A nanobody against an MmcQ/YjbR family DNA-binding protein

Target sequence: MTNQRESILRYAAENFGTTPEYLWKSTPDAAVLRHRENDKWYGLLTNIPAEKLGLPSGRTVHILNVKCSPLETGSLLQKAGIFPAYHMNKTHWVTVLLDGTMPEPELFWLLEESYSLSNGNQFS

Starting nanobody: QLQLVESGGGLVQAGGSMRLSCAASGSIDGHLMGWHRQAPGKQRELVAAIYGDSTFSDDSVKGRFTISRDNTKNTVYLQMNSLKVEDTAVYYCARRYGGKNPKRYWGQGTQVTVSS

The predicted pose of the binder on its target:
Amino acid sequence: MTNQRESILRYAAENFGTTPEYLWKSTPDAAVLRHRENDKWYGLLTNIPAEKLGLPSGRTVHILNVKCSPLETGSLLQKAGIFPAYHMNKTHWVTVLLDGTMPEPELFWLLEESYSLSNGNQFS
Amino acid sequence: QLQLVESGGGLVQAGGSMRLSCAASGSIDGHLMGWHRQAPGKQRELVAAIYGDSTFSDDSVKGRFTISRDNTKNTVYLQMNSLKVEDTAVYYCARRYGGKNPKRYWGQGTQVTVSS
């Protein structure tokens, strides 16, 4: 299994200066990715039961939640491995399954777009 | 200051091929590079991206377009095969500017026109 969670954490540290925040004792692996300048979340790395995404099985899956433009949410949801946001506003967020199928450059591009949205940029 | 200059566009018949180049004024090694396109009346969309040895091509161009790079020339390429009229657009190269700065830098674009 590829370690896409670690690749995302490394990318965020190296490119955005992000130090992940672990805010909940009950979910110690849940890492919040926050803008240094305005404290807004741009990512959440966590593990959830697969059935929360409508997948069969009781196993845990790794996910990344990212912001997206409301204009793009519909087209993103057509891509394999992208799901309606878990525990986030479904208009502005999507959930990405970190199971190794999505190429790293696409993952990093989604992360960068999420980061950029907090400073007023649009994907029109 | 990083500068990106796209070249290689022009007029091509459907079914044809074309290679775009994006020359960078600084190092591209270790950076996320991408090609975007914007057709008339449409929003700019990511077409392909490269990071290290890993590449991505959007489903709309998968199997037809290939991104590559030459770090010694600080150049990114987009090889476009089996071109369709729907591929007509201005194509832009992009890289992040300034290291830890979240700003993404764009080139001025190169026009690709596919005639039937």

The site is largely helical. On the target, Pro105, Phe108 and Trp109 form a nonpolar patch flanked by acidic Glu106, Glu112 and Glu113. The nanobody covers the patch with its CDR1 and CDR2 loops and part of its framework, while CDR3 reaches Glu112 and Glu113.

Structures and changes in binding are computational predictions, none confirmed by measurement. Numbering is sequential along each chain and follows no antibody scheme. Every edit is to the binder, and each mutant is built on and compared with the running best.

1. Which bin does Phe56Thr in CDR2 belong in: stronger binder, weaker binder, or no change? Result: a far weaker binder is predicted. The binder's Phe56 rests against target Pro103, Pro105 and Glu106, whereas the mutant has no reliable bound position. Aromatic rings pair well with prolines, and small, polar threonine probably cannot cover that surface.

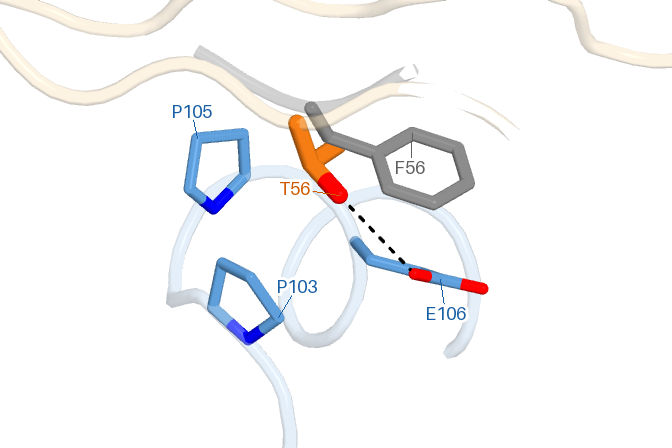
Phe56Thr beside target Pro103, Pro105 and Glu106, with the old side chain gray, the new one orange and target residues blue. Dashes in these pictures mark polar contacts in a single prediction; the discussion ignores those that don't recur across predictions.

2. Would the nanobody bind better or worse after Leu32Met in CDR1 and Pro102Ala in CDR3? Result: far worse, by prediction. Binder Leu32 lies against target Pro105, Phe108, Trp109 and Glu112, and binder Pro102 against target Tyr115. The mutant cannot be placed with confidence. A changed shape at 32 or a looser CDR3 could be responsible.

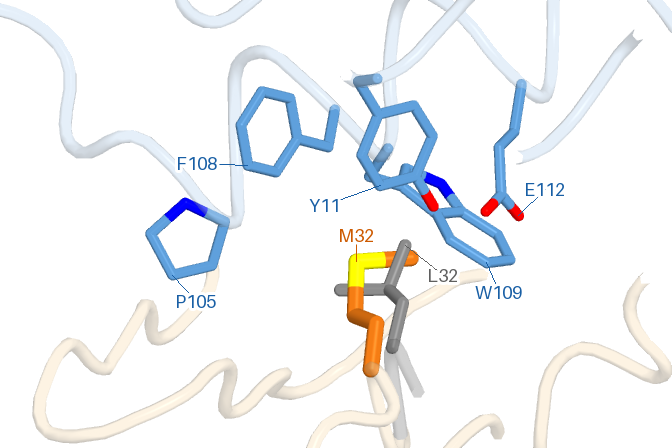
Leu32Met near target Pro105, Phe108, Trp109 and Glu112.

3. Does Ala49Trp in CDR2 undermine what the running best already does well? Result: yes, it severely undermines predicted binding. The alanine's methyl group sits against target Trp109, and with tryptophan no convincing complex emerges. There is probably too little room for a double ring.

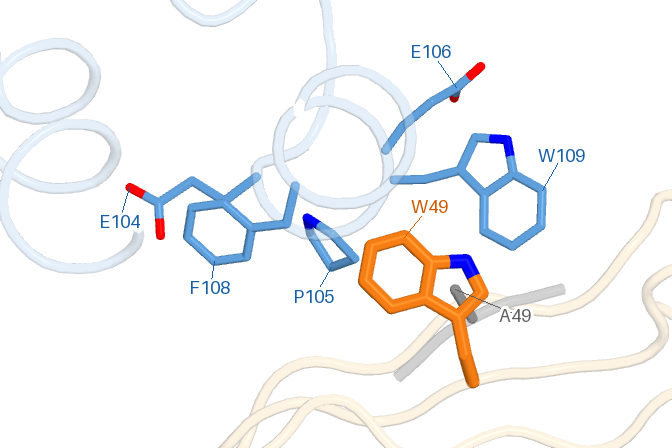
Ala49Trp near target Pro105, Glu106, Phe108 and Trp109.

4. Does Arg104Ile in CDR3 sacrifice binding strength? Result: no, predicted strength improves, and the edit is kept. Arginine leans on target Trp109 and forms salt bridges with Glu112 and Glu113, while isoleucine only grazes Glu113. However, binder Gly99 gains a backbone-to-backbone hydrogen bond with target Asn15, and binder Pro102 meets target Ser116. A better-seated loop may outweigh the lost charge pairs.

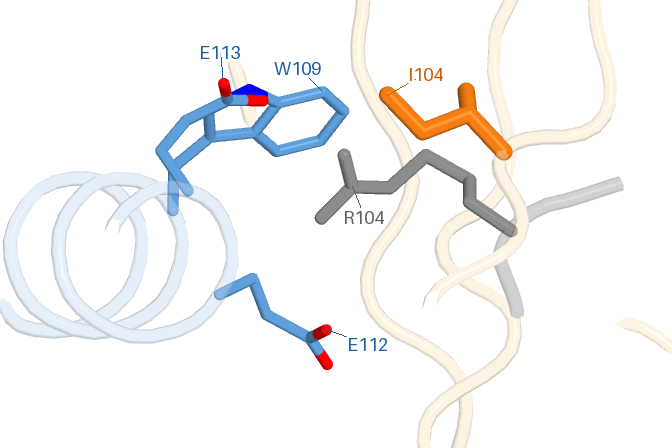
Arg104Ile beside target Trp109, Glu112 and Glu113.

5. After Tyr97Ser in CDR3, does the nanobody bind more or less avidly? Result: more avidly, the prediction suggests, and Ser97 is carried forward. Neither residue holds a steady contact with the target here, so contacts do not explain the gain.

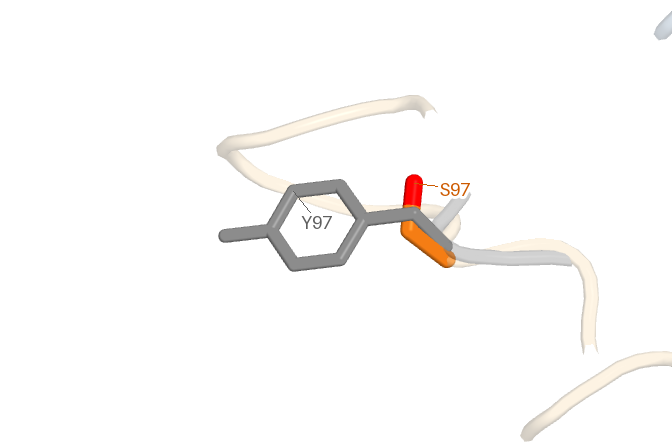
Tyr97Ser, with no target residue close enough to be drawn.

6. Where do Phe56Arg and Pro102Asn together belong: stronger binder, weaker binder, or no change? Result: a much weaker binder is expected. Binder Arg56 keeps the ring's neighbours and adds a salt bridge to target Glu106, while binder Asn102 touches target Ser116 as well as Tyr115. Meanwhile, binder Arg96 loses its hydrogen bond to target Ser116. The new charge pair apparently cannot offset losing some combination of that bond, the aromatic ring and proline's stiffness.

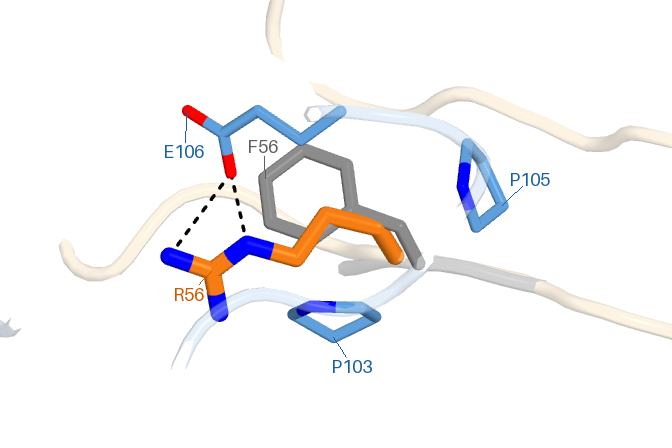
Phe56Arg beside target Pro103, Pro105 and Glu106.

7. Would binding be better or worse after Tyr51Ile in CDR2 and Arg96His in CDR3? Result: much worse, as modelled. Isoleucine keeps tyrosine's contacts with target Tyr11 and Phe108 and adds Pro105. Histidine touches target Asn15 and hydrogen-bonds to Glu112, but lacks arginine's salt bridges to Glu112 and Glu113, its contact with Trp109 and its bond to Ser116. The nanobody also shifts, and neither edit can be blamed alone.

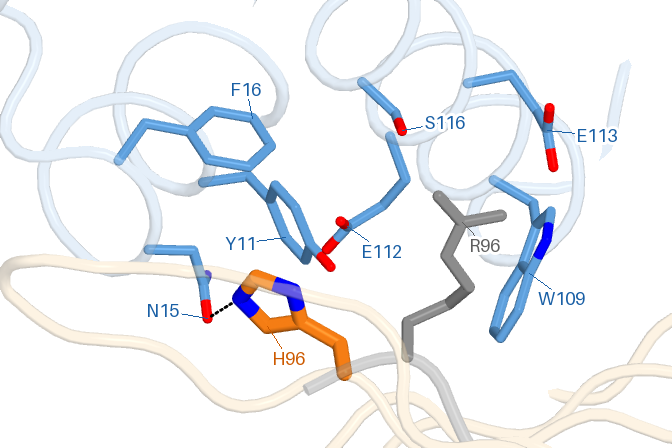
Arg96His among target Asn15, Trp109, Glu112, Glu113 and Ser116.

8. Does Tyr51Met undermine the running best's hold on the target? Result: yes, predicted binding weakens. Methionine touches target Tyr11 and Phe108 just as tyrosine does, so the contacts alone give no reason. A flat ring may suit these aromatic neighbours better than a flexible chain.

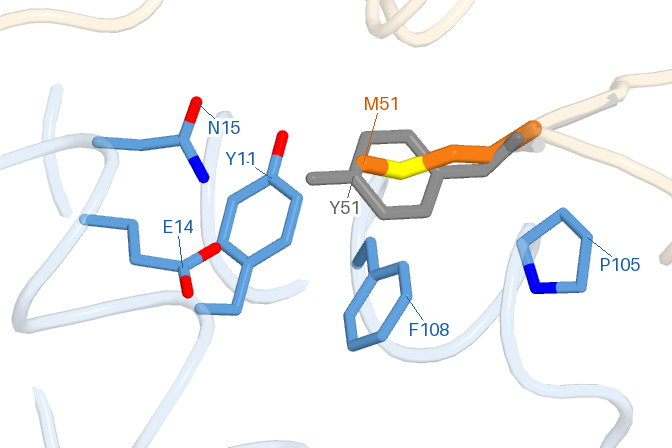
Tyr51Met near target Tyr11, Pro105 and Phe108.

9. Does Arg96Leu sacrifice binding strength? Result: yes, a great deal of predicted strength is sacrificed. Leucine still lies against target Trp109 and Glu112, but cannot reproduce arginine's salt bridges to Glu112 and Glu113 or its hydrogen bonds to Ser116 and the Glu112 backbone. A greasy side chain may cover these polar groups without satisfying them.

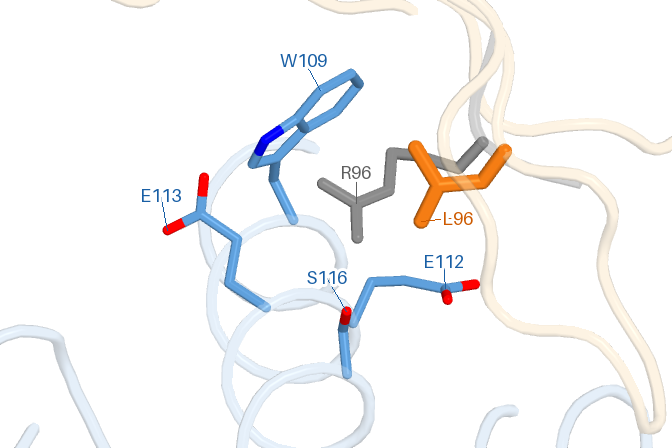
Arg96Leu beside target Trp109, Glu112, Glu113 and Ser116.

10. After Ala49Lys and Phe56Lys, does the nanobody bind more or less avidly? Result: less avidly, according to the prediction. Both binder positions leave target Pro105 as the nanobody docks differently. The lysines instead touch target Trp109 and pair with Glu113, with Lys49 also reaching target Phe123 and Lys56 pairing with target Glu72. These salt bridges seem a poor trade for the nonpolar fit.

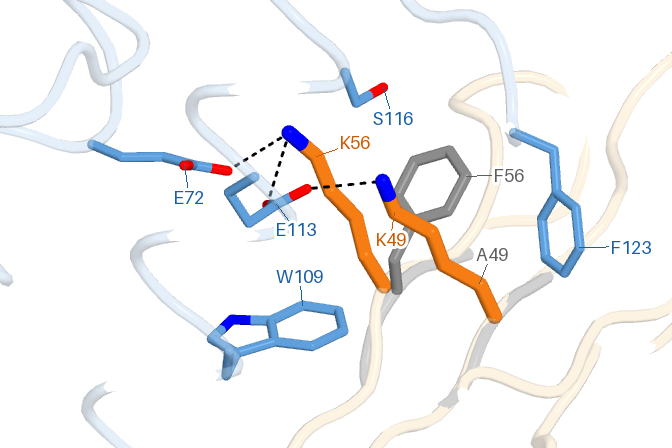
Phe56Lys and Ala49Lys near target Glu72, Trp109, Glu113 and Phe123, with the old binder laid onto the new pose.

11. How should Tyr51His be sorted: stronger binder, weaker binder, or no change? Result: essentially no predicted change, so tyrosine stays. Histidine keeps the contacts with target Tyr11 and Phe108. Since methionine does too and fares worse, the useful feature may be an aromatic ring.

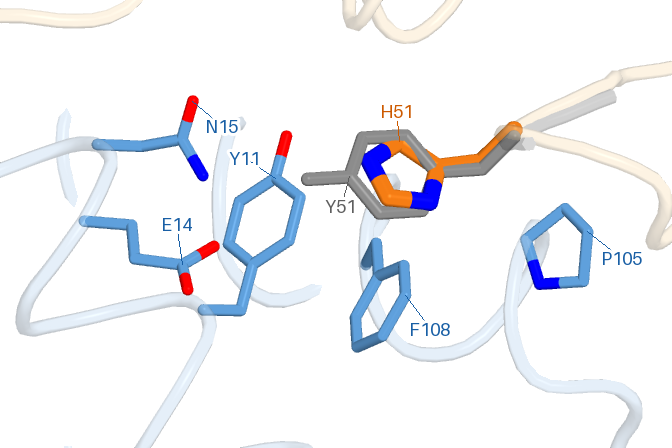
Tyr51His near target Tyr11, Pro105 and Phe108.

12. Would the nanobody bind better or worse after Leu32Met alone? Result: far worse, the computation indicates. Leucine nestles against target Pro105, Phe108 and Trp109, while methionine yields no dependable docking. This edit is damaging even without the Pro102Ala of mutant 2, which suggests that leucine's branched shape matters beyond its hydrophobicity.

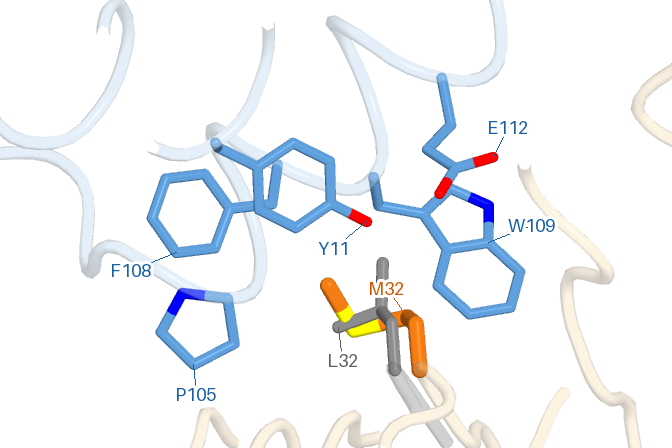
Leu32Met beside target Pro105, Phe108 and Trp109.

13. Do Ile50Val and Thr55Ile in CDR2 undermine what the running best does well? Result: no, predicted binding keeps pace, though neither edit is kept. Before and after, binder position 50 only brushes target Pro105, and position 55 only brushes target Pro103 and Pro105. Such marginal contacts probably contribute little.

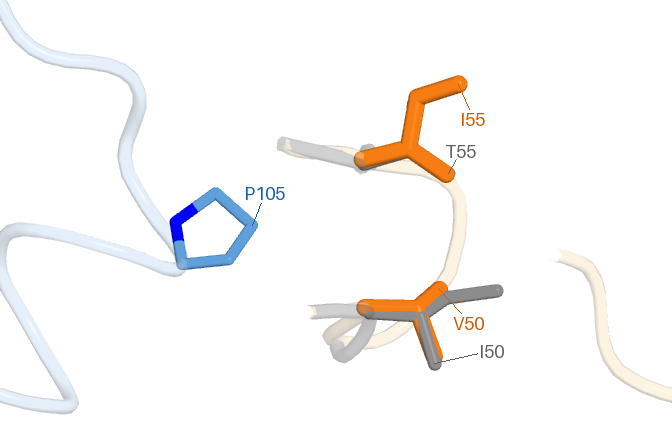
Thr55Ile and Ile50Val near target Pro105.

14. Do Gly34Asp in CDR1 and Arg96Gly in CDR3 sacrifice binding strength? Result: no, modelled strength improves, and both edits are kept. Aspartate firms up glycine's faint contact with target Trp109, while Gly96 gives up arginine's polar network and only skims target Glu112. The nanobody shifts: its Ser97 now meets target Phe16 and makes a backbone hydrogen bond with Glu112, and its Gln43 reaches target Leu71. Binder Ala94 and Gly99 lose their links to target Trp109 and Asn15, respectively. Unlike leucine, glycine may let CDR3 resettle, but neither edit is tested alone.

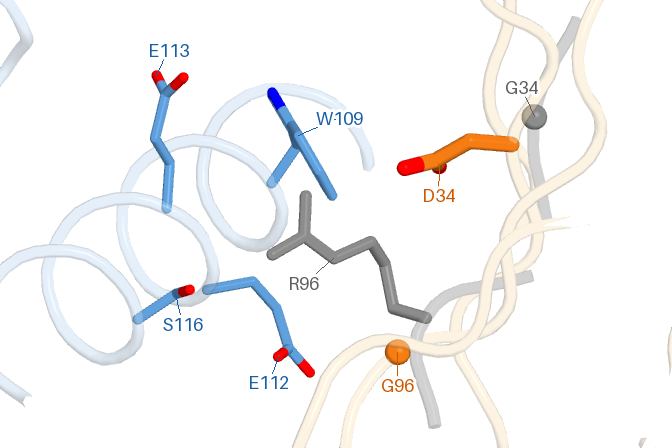
Arg96Gly and Gly34Asp beside target Trp109, Glu112, Glu113 and Ser116.

15. After Ala49Tyr, is the target bound more or less avidly? Result: far less avidly, by prediction. The alanine now sits against target Pro105, and the tyrosine mutant finds no well-defined position. As with tryptophan, crowding is the likely cause.

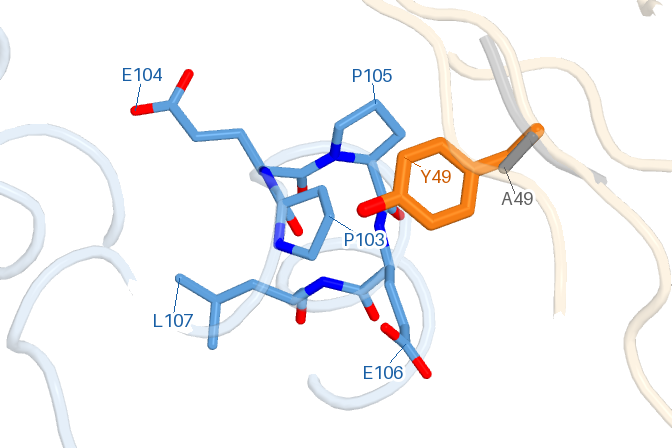
Ala49Tyr, laid onto the earlier design's pose, near target Pro103, Pro105 and Glu106.

16. Which bin fits Phe56Met with Gly96Arg: stronger binder, weaker binder, or no change? Result: a weaker binder is predicted. Methionine keeps the contacts with target Pro103, Pro105 and Glu106, and arginine presses on target Glu112 and pairs with Glu113. Yet binder Asp34 and Ile104 come off target Trp109, and binder Pro102 comes off target Arg36. Those losses may explain the drop, though either edit could cause it.

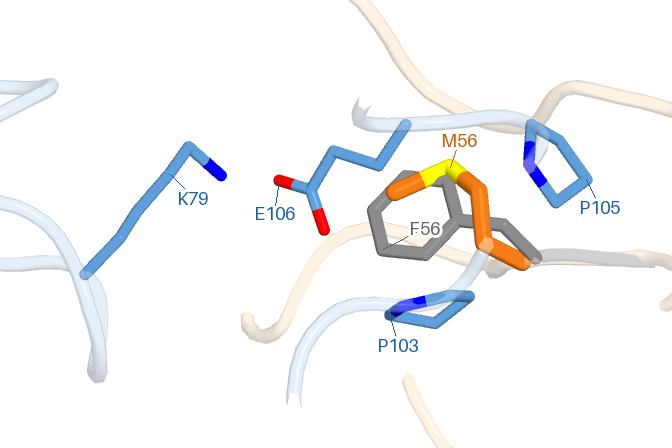
Phe56Met near target Lys79, Pro103, Pro105 and Glu106.

17. Would binding be better or worse after Leu32Phe and Ile104Leu? Result: it is expected to be far worse. Binder Leu32 touches target Pro105, Phe108 and Trp109, and binder Ile104 touches target Trp109 and Glu112. With both replaced, the modelled complex is too uncertain to read. Another misfit at 32 is plausible, but the change at 104 may contribute.

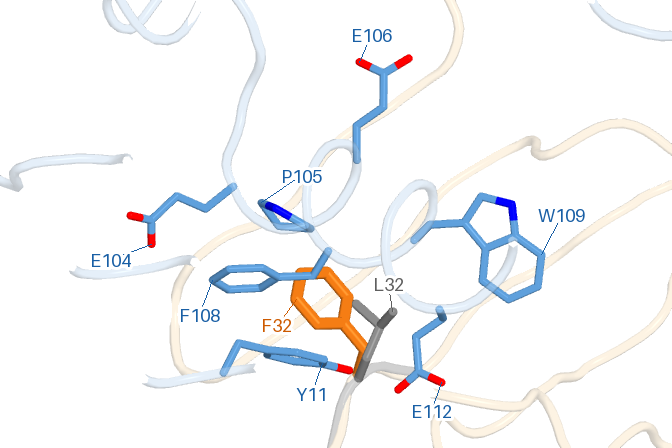
Leu32Phe, laid onto the earlier design's pose, near target Pro105, Phe108 and Trp109.

The overall best is mutant 14, which carries Gly34Asp, Arg96Gly, Tyr97Ser and Arg104Ile. It is predicted to bind far better than the start, through a confidently modelled interface.

Its sequence: QLQLVESGGGLVQAGGSMRLSCAASGSIDGHLMDWHRQAPGKQRELVAAIYGDSTFSDDSVKGRFTISRDNTKNTVYLQMNSLKVEDTAVYYCARGSGGKNPKIYWGQGTQVTVSS

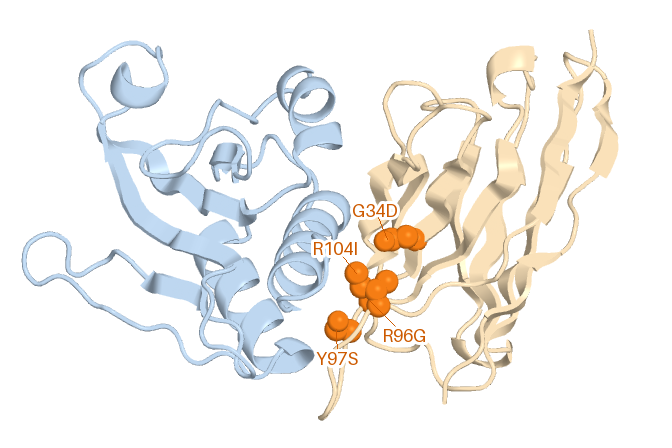
The whole final complex, with the target pale blue, the binder pale orange and side chains that differ from the start as orange spheres.

What does this target want? The predictions favor a close fit around its Pro105, Phe108 and Trp109. On the binder, that means leucine at 32, a small residue at 49, tyrosine or histidine at 51, and phenylalanine at 56 against the target's prolines. Binder Asp34, His36, Leu46, Ile104 and Trp106 surround target Trp109, and binder Asp58 pairs with target Lys79, although the framework residues and Asp58 are never varied.

In CDR3, the predictions favor isoleucine over arginine at 104, and glycine at 96 when accompanied by Asp34. In that setting, binder Ser97 hydrogen-bonds to target Glu112, and binder Pro102 rests on target Phe16, Arg36 and Tyr115. They disfavor bulk at 49, methionine at 32 or 51, leucine at 96 and losing the ring at 56. Acidic as the site is, every mutant that adds a lysine or arginine is predicted to bind less well.